Biochemist: A tyrosine sits on a target loop, right after an aspartate and a lysine, offering an aromatic ring beside charged groups. The target is a bacterial DUF4258 domain-containing protein, and its designed partner is a helical, 72-residue minibinder.

The target sequence is MGPMSPQKEQNVIDIIRSCVSRKSIFWTYHVSMRMAERFVPRQIIFASLDTYEIIESYPDDKYLPSYLIRAEHEEVVFHILFALDRDNDAVRIITTYTPSSEKWEADGRTRRKS

The binder starts as QKFLSQREKNEKNLKEMKEILKEHGVDIEELLEKEEPELMRILDRFFSYLENEGSVSDKTIKEIVEELKKLQ

A model of the two together, with the target as the first chain:
Amino acid sequence: MGPMSPQKEQNVIDIIRSCVSRKSIFWTYHVSMRMAERFVPRQIIFASLDTYEIIESYPDDKYLPSYLIRAEHEEVVFHILFALDRDNDAVRIITTYTPSSEKWEADGRTRRKS
Amino acid sequence: QKFLSQREKNEKNLKEMKEILKEHGVDIEELLEKEEPELMRILDRFFSYLENEGSVSDKTIKEIVEELKKLQ
């Protein structure tokens, strides 16, 4: 019920990375359409794997536990919202986007307070 | 008995979700433009009920509508 411990957070990151590296990914209809509209190749998800950092956690989601990941590729920061599907040993990618400077601090880690 | 491709099923489910939420005063086209993670989790949950069960109960619809209105 309380916030995730650092050990549990690292375990989740490791699970997400394992799923991504094995291509155990469900690309939701929404994220597929948005990536196509924006000309964002799926390869960027794989290429940024070593940069993944959890910046928000929703472990008590009513459907699947989900995690907002900050990722970086060629010095471009983006966010990936993963849901963890432990029964299928897979991740769902719910959405991905470039954090706006209006909503996020410059490093893309902390929401702006206003 | 009609067999639908996965794309056709997805488009049907998306249309159904939009119509149900609009009946309850929520225009998700506008919400999708915001790209807020909490919003997207909620919409994915609704969509998943349609994917997995083919329908969403009235109780669940009302709960989701309340969650979405808090984000507006």
């Amino acid at each position: 019920m309380g916030p995730m411990s650092p050990q549990k957070e690292q375990n989740v990151i490791d699970i997400i990375r394992s799923c991504v590296s094995r291509k155990s990914i469900f690309w939701t209809y929404h994220v597929s359409m948005r990536m196509a509209e924006r000309f964002v190749p799926r390869q960027i998800i794989f290429a940024s794997l070593d940069t993944y950092e959890i910046i928000e956690s929703y472990p008590d989601d009513k459907y699947l536990p989900s995690y907002l990941i900050r990722a970086e590729h060629e010095e471009v920061v983006f966010h990936i919202l993963f849901a963890l599907d432990r029964d299928n040993d897979a991740v769902r990618i719910i959405t991905t986007y470039t954090p706006s400077s209006e909503k996020w601090e410059a490093d893309g880690r902390t929401r702006r307070k206003s | 008995q009609k067999f639908l491709s996965q794309r056709e099923k997805n488009e049907k489910n998306l249309k159904e979700m939009k119509e149900i939420l609009k009946e309850h005063g929520v225009d998700i086209e506008e919400l999708l433009e915001k790209e807020e993670p909490e919003l997207m989790r909620i919409l994915d949950r609704f969509f998943s009920y349609l994917e997995n069960e083919g329908s969403v109960s009235d109780k669940t619809i009302k709960e989701i509508v309340e969650e979405l209105k808090k984000l507006q």

Structural biologist: Every structure we discuss is computed, and any gain, loss or lack of change is a calculated estimate rather than a measurement. Each round makes substitutions in the baseline, the best design so far.

Biochemist: What do M40K and R45D do in the first round?

Structural biologist: The modelled interface deteriorates sharply. In the binder's third helix, M40 originally rests against target H30 and T95, and R45 against target K62 and Y63. The variant cannot be placed reliably. Burying a charge at position 40 may cost more than relieving the repulsion from K62 gains.

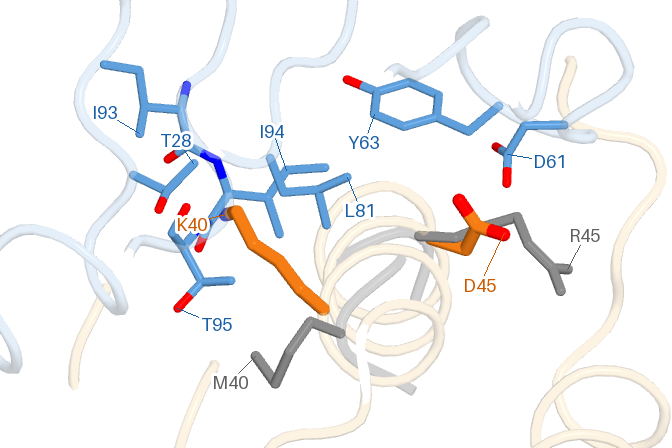
M40K and R45D overlaid on the earlier pose, with old side chains gray, new ones orange and target residues, including Y63, I94 and T95, blue. These views use one predicted model apiece and draw its polar contacts as dashes; the text goes by what most predictions agree on, which may be fewer bonds.

Biochemist: What about R45E with E51Y?

Structural biologist: The modelled interface deteriorates, leaving no dependable pose. Glutamate looks complementary to target K62, but tyrosine cannot keep binder E51's salt bridge to target R92, which may outweigh any benefit.

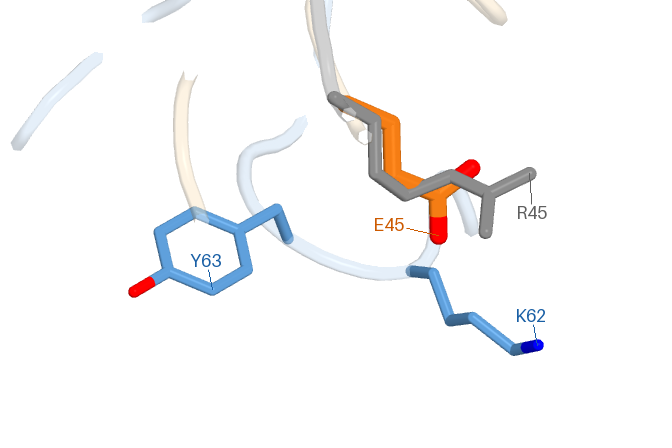
R45E beside target K62 and Y63.

Biochemist: And N10L with M40Q?

Structural biologist: There is a large deterioration in the modelled interface. Binder N10, in the first helix, normally lies against target Y29. Glutamine's polar amide may suit position 40 less than methionine does, but the new contacts are too uncertain to tell.

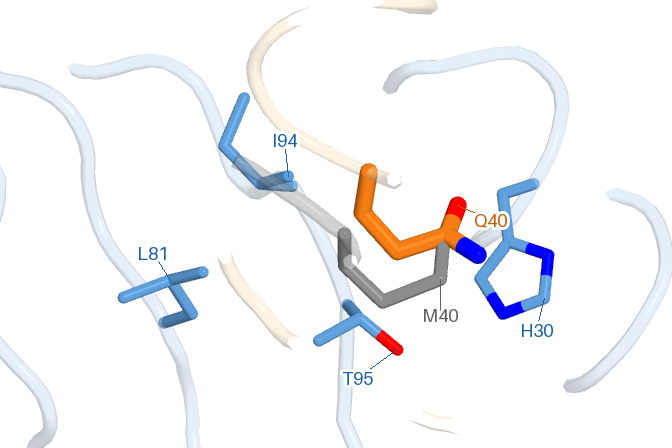
M40Q among target H30, L81, I94 and T95.

Biochemist: How do R7S and N10I fare?

Structural biologist: The modelled interface deteriorates greatly, with no trustworthy placement. Binder R7 has no stable target contact to lose. Branched isoleucine might fit poorly against target Y29, or serine might weaken the first helix.

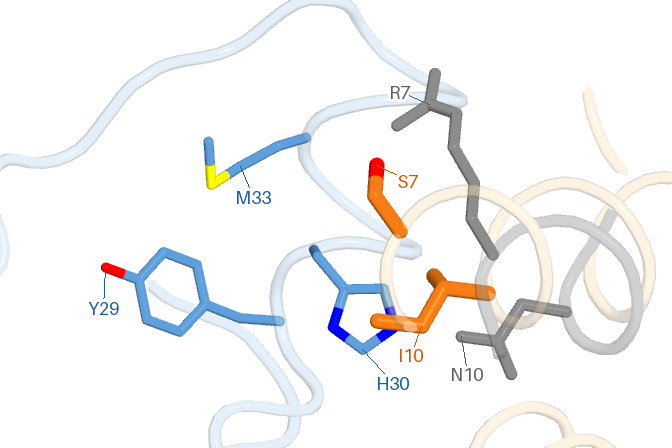
R7S and N10I with target Y29, H30 and M33.

Biochemist: What comes of E33A and D44E?

Structural biologist: Together they make the modelled interface deteriorate. Alanine gives up the second helix's glancing contact with target R34. In the third helix, binder D44 pairs with target R92 and touches I94; the longer glutamate lies against target T28, Y63 and I94 without that salt bridge. Reach may matter as much as charge.

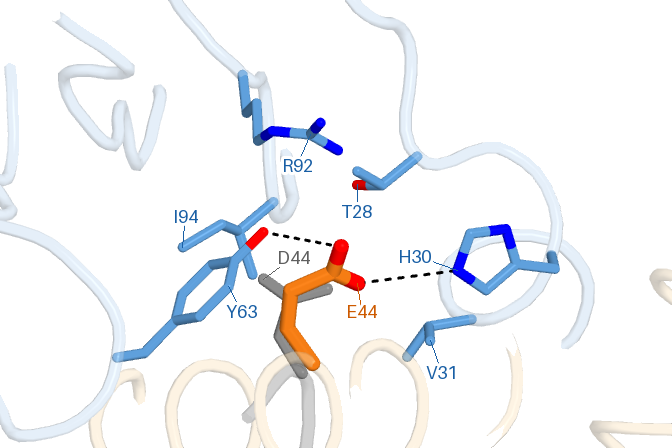
D44E with target T28, Y63, R92 and I94.

Biochemist: Suppose the substitutions are E35W and E63Y?

Structural biologist: Then the modelled interface deteriorates severely, and the pose is unresolved. Binder E63 only grazes target K62, but E35, in a binder loop, forms salt bridges with target R34 and R38. Putting a bulky, neutral ring beside those arginines is the likelier cause.

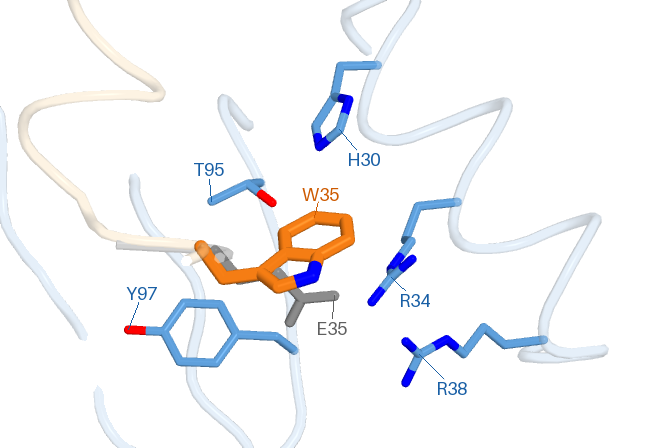
E35W with target H30, R34, R38 and Y97.

Biochemist: How about E11D and E33D?

Structural biologist: The modelled interface deteriorates. Yet faint contacts become definite: binder D11 hydrogen-bonds to target Y29, and binder D33 pairs with target R34. Elsewhere, binder P37 loses target L81, but the contacts don't clearly explain the result.

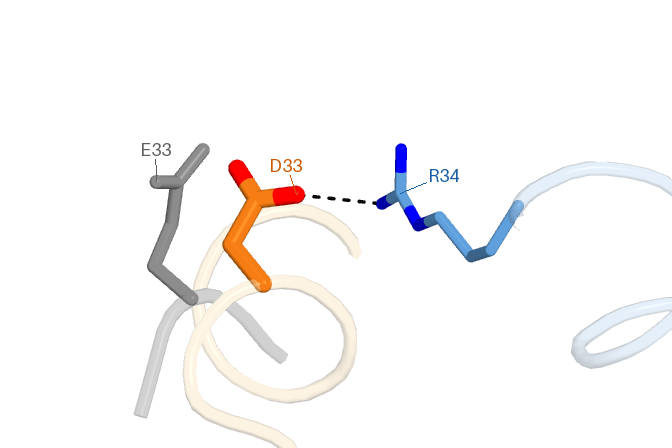
E33D beside target R34.

Biochemist: What happens when D44E comes with E11K?

Structural biologist: Again the modelled interface deteriorates. Binder position 11 still just brushes target Y29. Binder E44 hydrogen-bonds to target Y63 but forfeits the R92 salt bridge, while binder E35 and P37 lose target Y97 and L81, respectively. Both D44E rounds suggest a preference for aspartate, though neither isolates it.

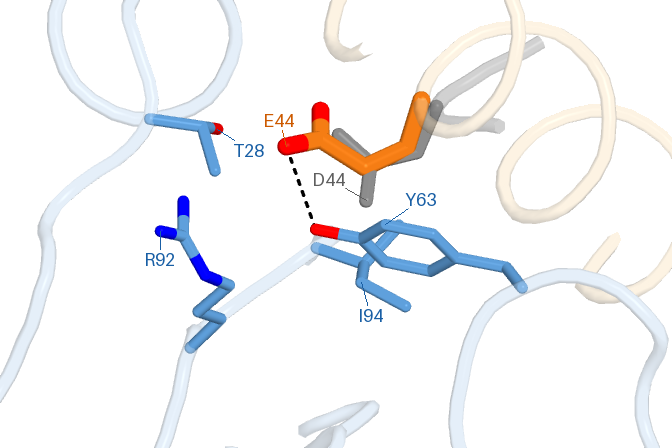
D44E among target T28, Y63, R92 and I94.

Biochemist: What do P37S and M40V give?

Structural biologist: A steep deterioration of the modelled interface, with no reliable pose. Binder P37 starts the third helix, nestled against target L68, L81 and Y97. Polar serine probably suits that hydrophobic patch poorly, and valine may lack methionine's reach.

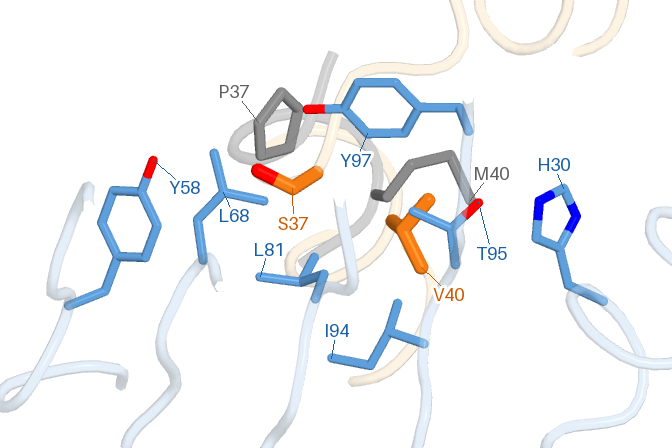
P37S and M40V overlaid on the earlier pose, with target H30, L68, L81 and Y97.

Biochemist: And R7Y together with R41N?

Structural biologist: The modelled interface deteriorates markedly. Binder R41, in the third helix, stretches along target Y58, S66 and L81 and pairs with D61. Short, polar asparagine probably cannot cover that surface, although its own contacts remain uncertain.

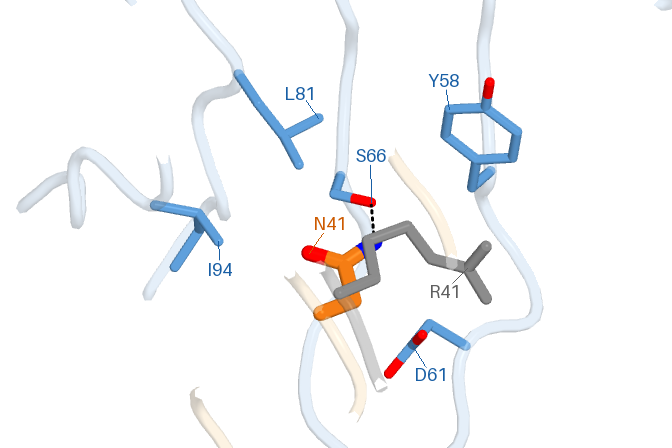
R41N with target Y58, D61, S66 and L81.

Biochemist: What is the result of E36D and M40F?

Structural biologist: Here the modelled interface deteriorates heavily, and no convincing arrangement emerges. Shortening binder E36 could strain the loop's salt bridges to target K103 and R111, while a rigid phenylalanine could crowd target H30 and T95.

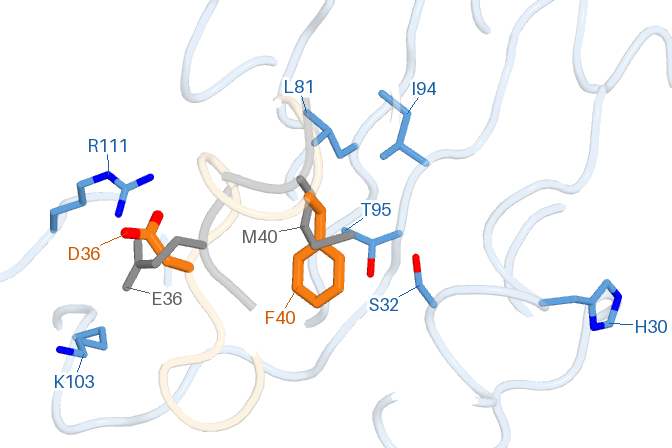
E36D and M40F with target H30, T95, K103 and R111.

Biochemist: How do L31I and S48Q turn out?

Structural biologist: The modelled interface improves greatly, and both substitutions enter the baseline. In the third helix, binder S48 touches only the target's loop tyrosine, Y63; glutamine also reaches target L64 and R92. Binder position 31, in the second helix, makes no lasting target contact either way, but nearby E35 gains a hydrogen bond to target H30 and packing against R34. Binder P37 loses target L81, and binder E67 its salt bridge to target K62. Glutamine's reach, an indirect effect of isoleucine, or both could explain the gain.

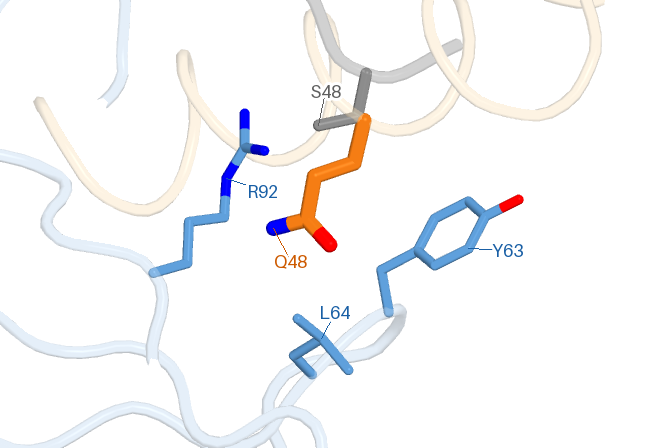
S48Q with target Y63, L64 and R92.

Biochemist: From that baseline, what do P37I and Q48S do?

Structural biologist: They make the modelled interface deteriorate sharply. Isoleucine adds target Y58 and L81 to proline's contacts, while serine retreats to target Y63 alone. The pose shifts, and binder E35 loses its hold on target H30. Proline may help position the preceding loop, but the reversal at 48 could also contribute.

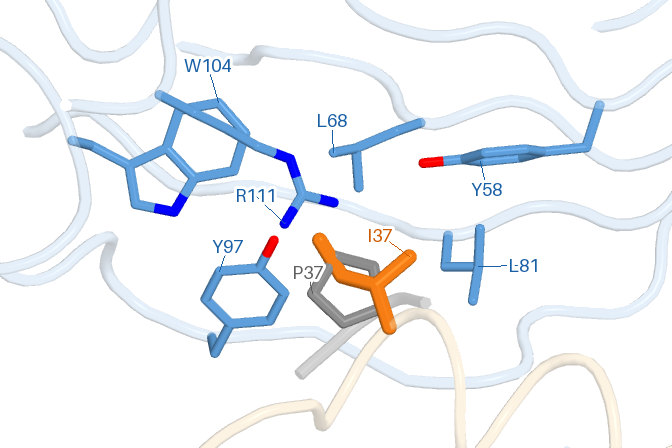
P37I among target Y58, L68, L81 and Y97.

Biochemist: What about E11L and E35Q?

Structural biologist: The deterioration in the modelled interface is large. Binder L11 still touches target Y29 but cannot keep glutamate's hydrogen bond. Binder Q35 retains the hydrogen bond to target T95, yet loses the one to H30 and the salt bridges to R34 and R38. With packing largely preserved, the lost polar interactions probably matter.

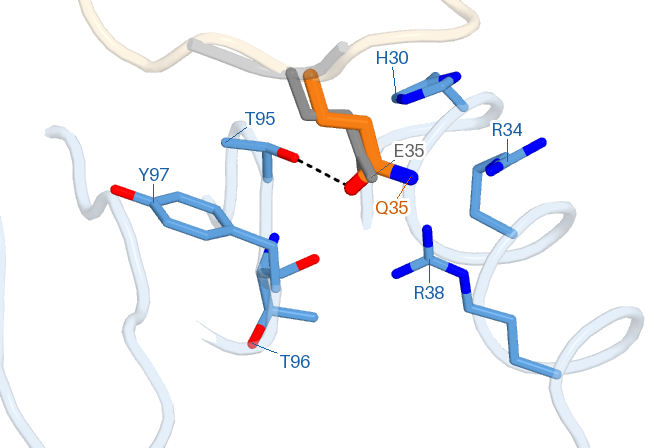
E35Q with target H30, R34, R38 and T95.

Biochemist: And N10R with R41K?

Structural biologist: The modelled interface deteriorates steeply. Binder R10 stays against target Y29. Binder K41 keeps the salt bridge to target D61 and hydrogen-bonds to S66, but leaves Y58. Other contacts go too, including binder E35's hydrogen bond to target H30. Keeping the charge at 41 seems insufficient here.

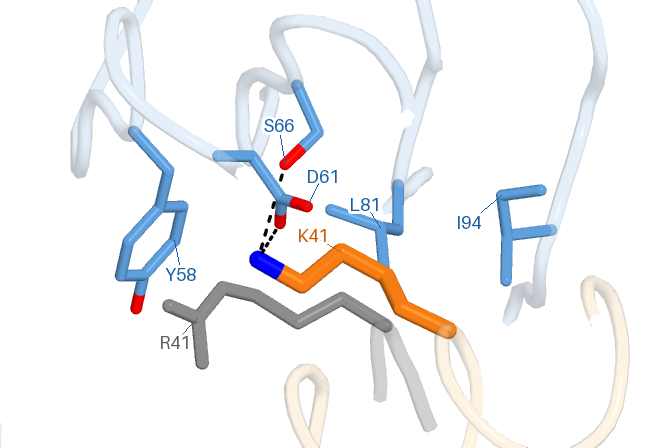
R41K beside target Y58, D61 and S66.

Biochemist: How do R41I and Q48S compare with the baseline?

Structural biologist: The modelled interface improves, so both are kept. Binder I41 gives up the salt bridge but still touches target Y58 and D61, and adds S66 and L81. Binder P37 trades target Y97 for Y58 and L81, and binder E36 replaces E38 as the partner of target R111. Since binder S48 again reaches only target Y63, hydrophobic packing at 41 is a plausible explanation, though it isn't isolated.

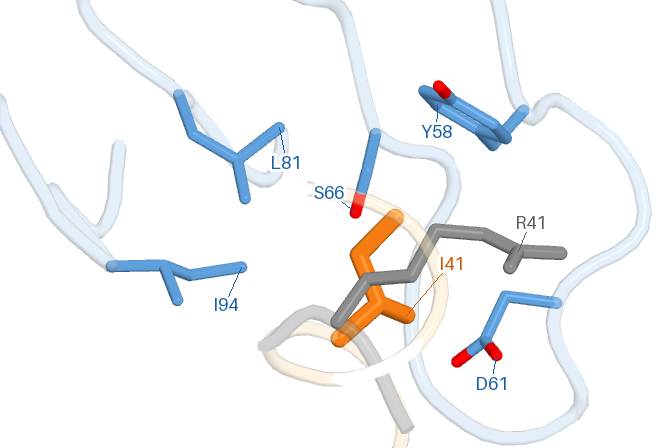
R41I among target Y58, D61, S66 and L81.

Biochemist: Which design is best overall?

Structural biologist: That one, carrying L31I and R41I, with serine restored at 48. Its modelled interface improves greatly on the start and is predicted with confidence.

Its sequence is QKFLSQREKNEKNLKEMKEILKEHGVDIEEILEKEEPELMIILDRFFSYLENEGSVSDKTIKEIVEELKKLQ

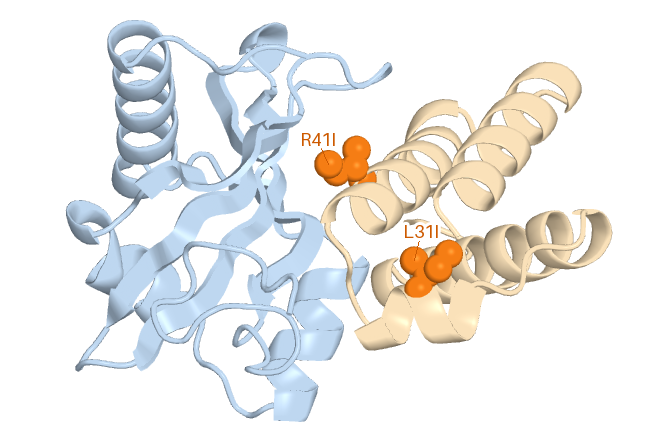
The final complex, with the target pale blue, the binder pale orange and the L31I and R41I side chains as orange spheres.

Biochemist: So what does this target want from a binder?

Structural biologist: The predictions favor acidic side chains around a hydrophobic center. Binder E35 pairs with target R34 and R38, binder E36 with target K103 and R111, and binder D44 and E51 with target R92. Between them, proline at 37 and isoleucine at 41 cover the patch around target Y58, L68 and L81, while flexible methionine at 40 meets target H30. At the edges, binder N10 and E11 engage target Y29, and either serine or glutamine at 48 can meet target Y63. Isoleucine at 31 may help indirectly.

The substitutions come in pairs, so individual preferences are inferences. Still, the predictions argue against neutralizing binder E35, lengthening D44, replacing P37 or M40, or putting asparagine or lysine at 41.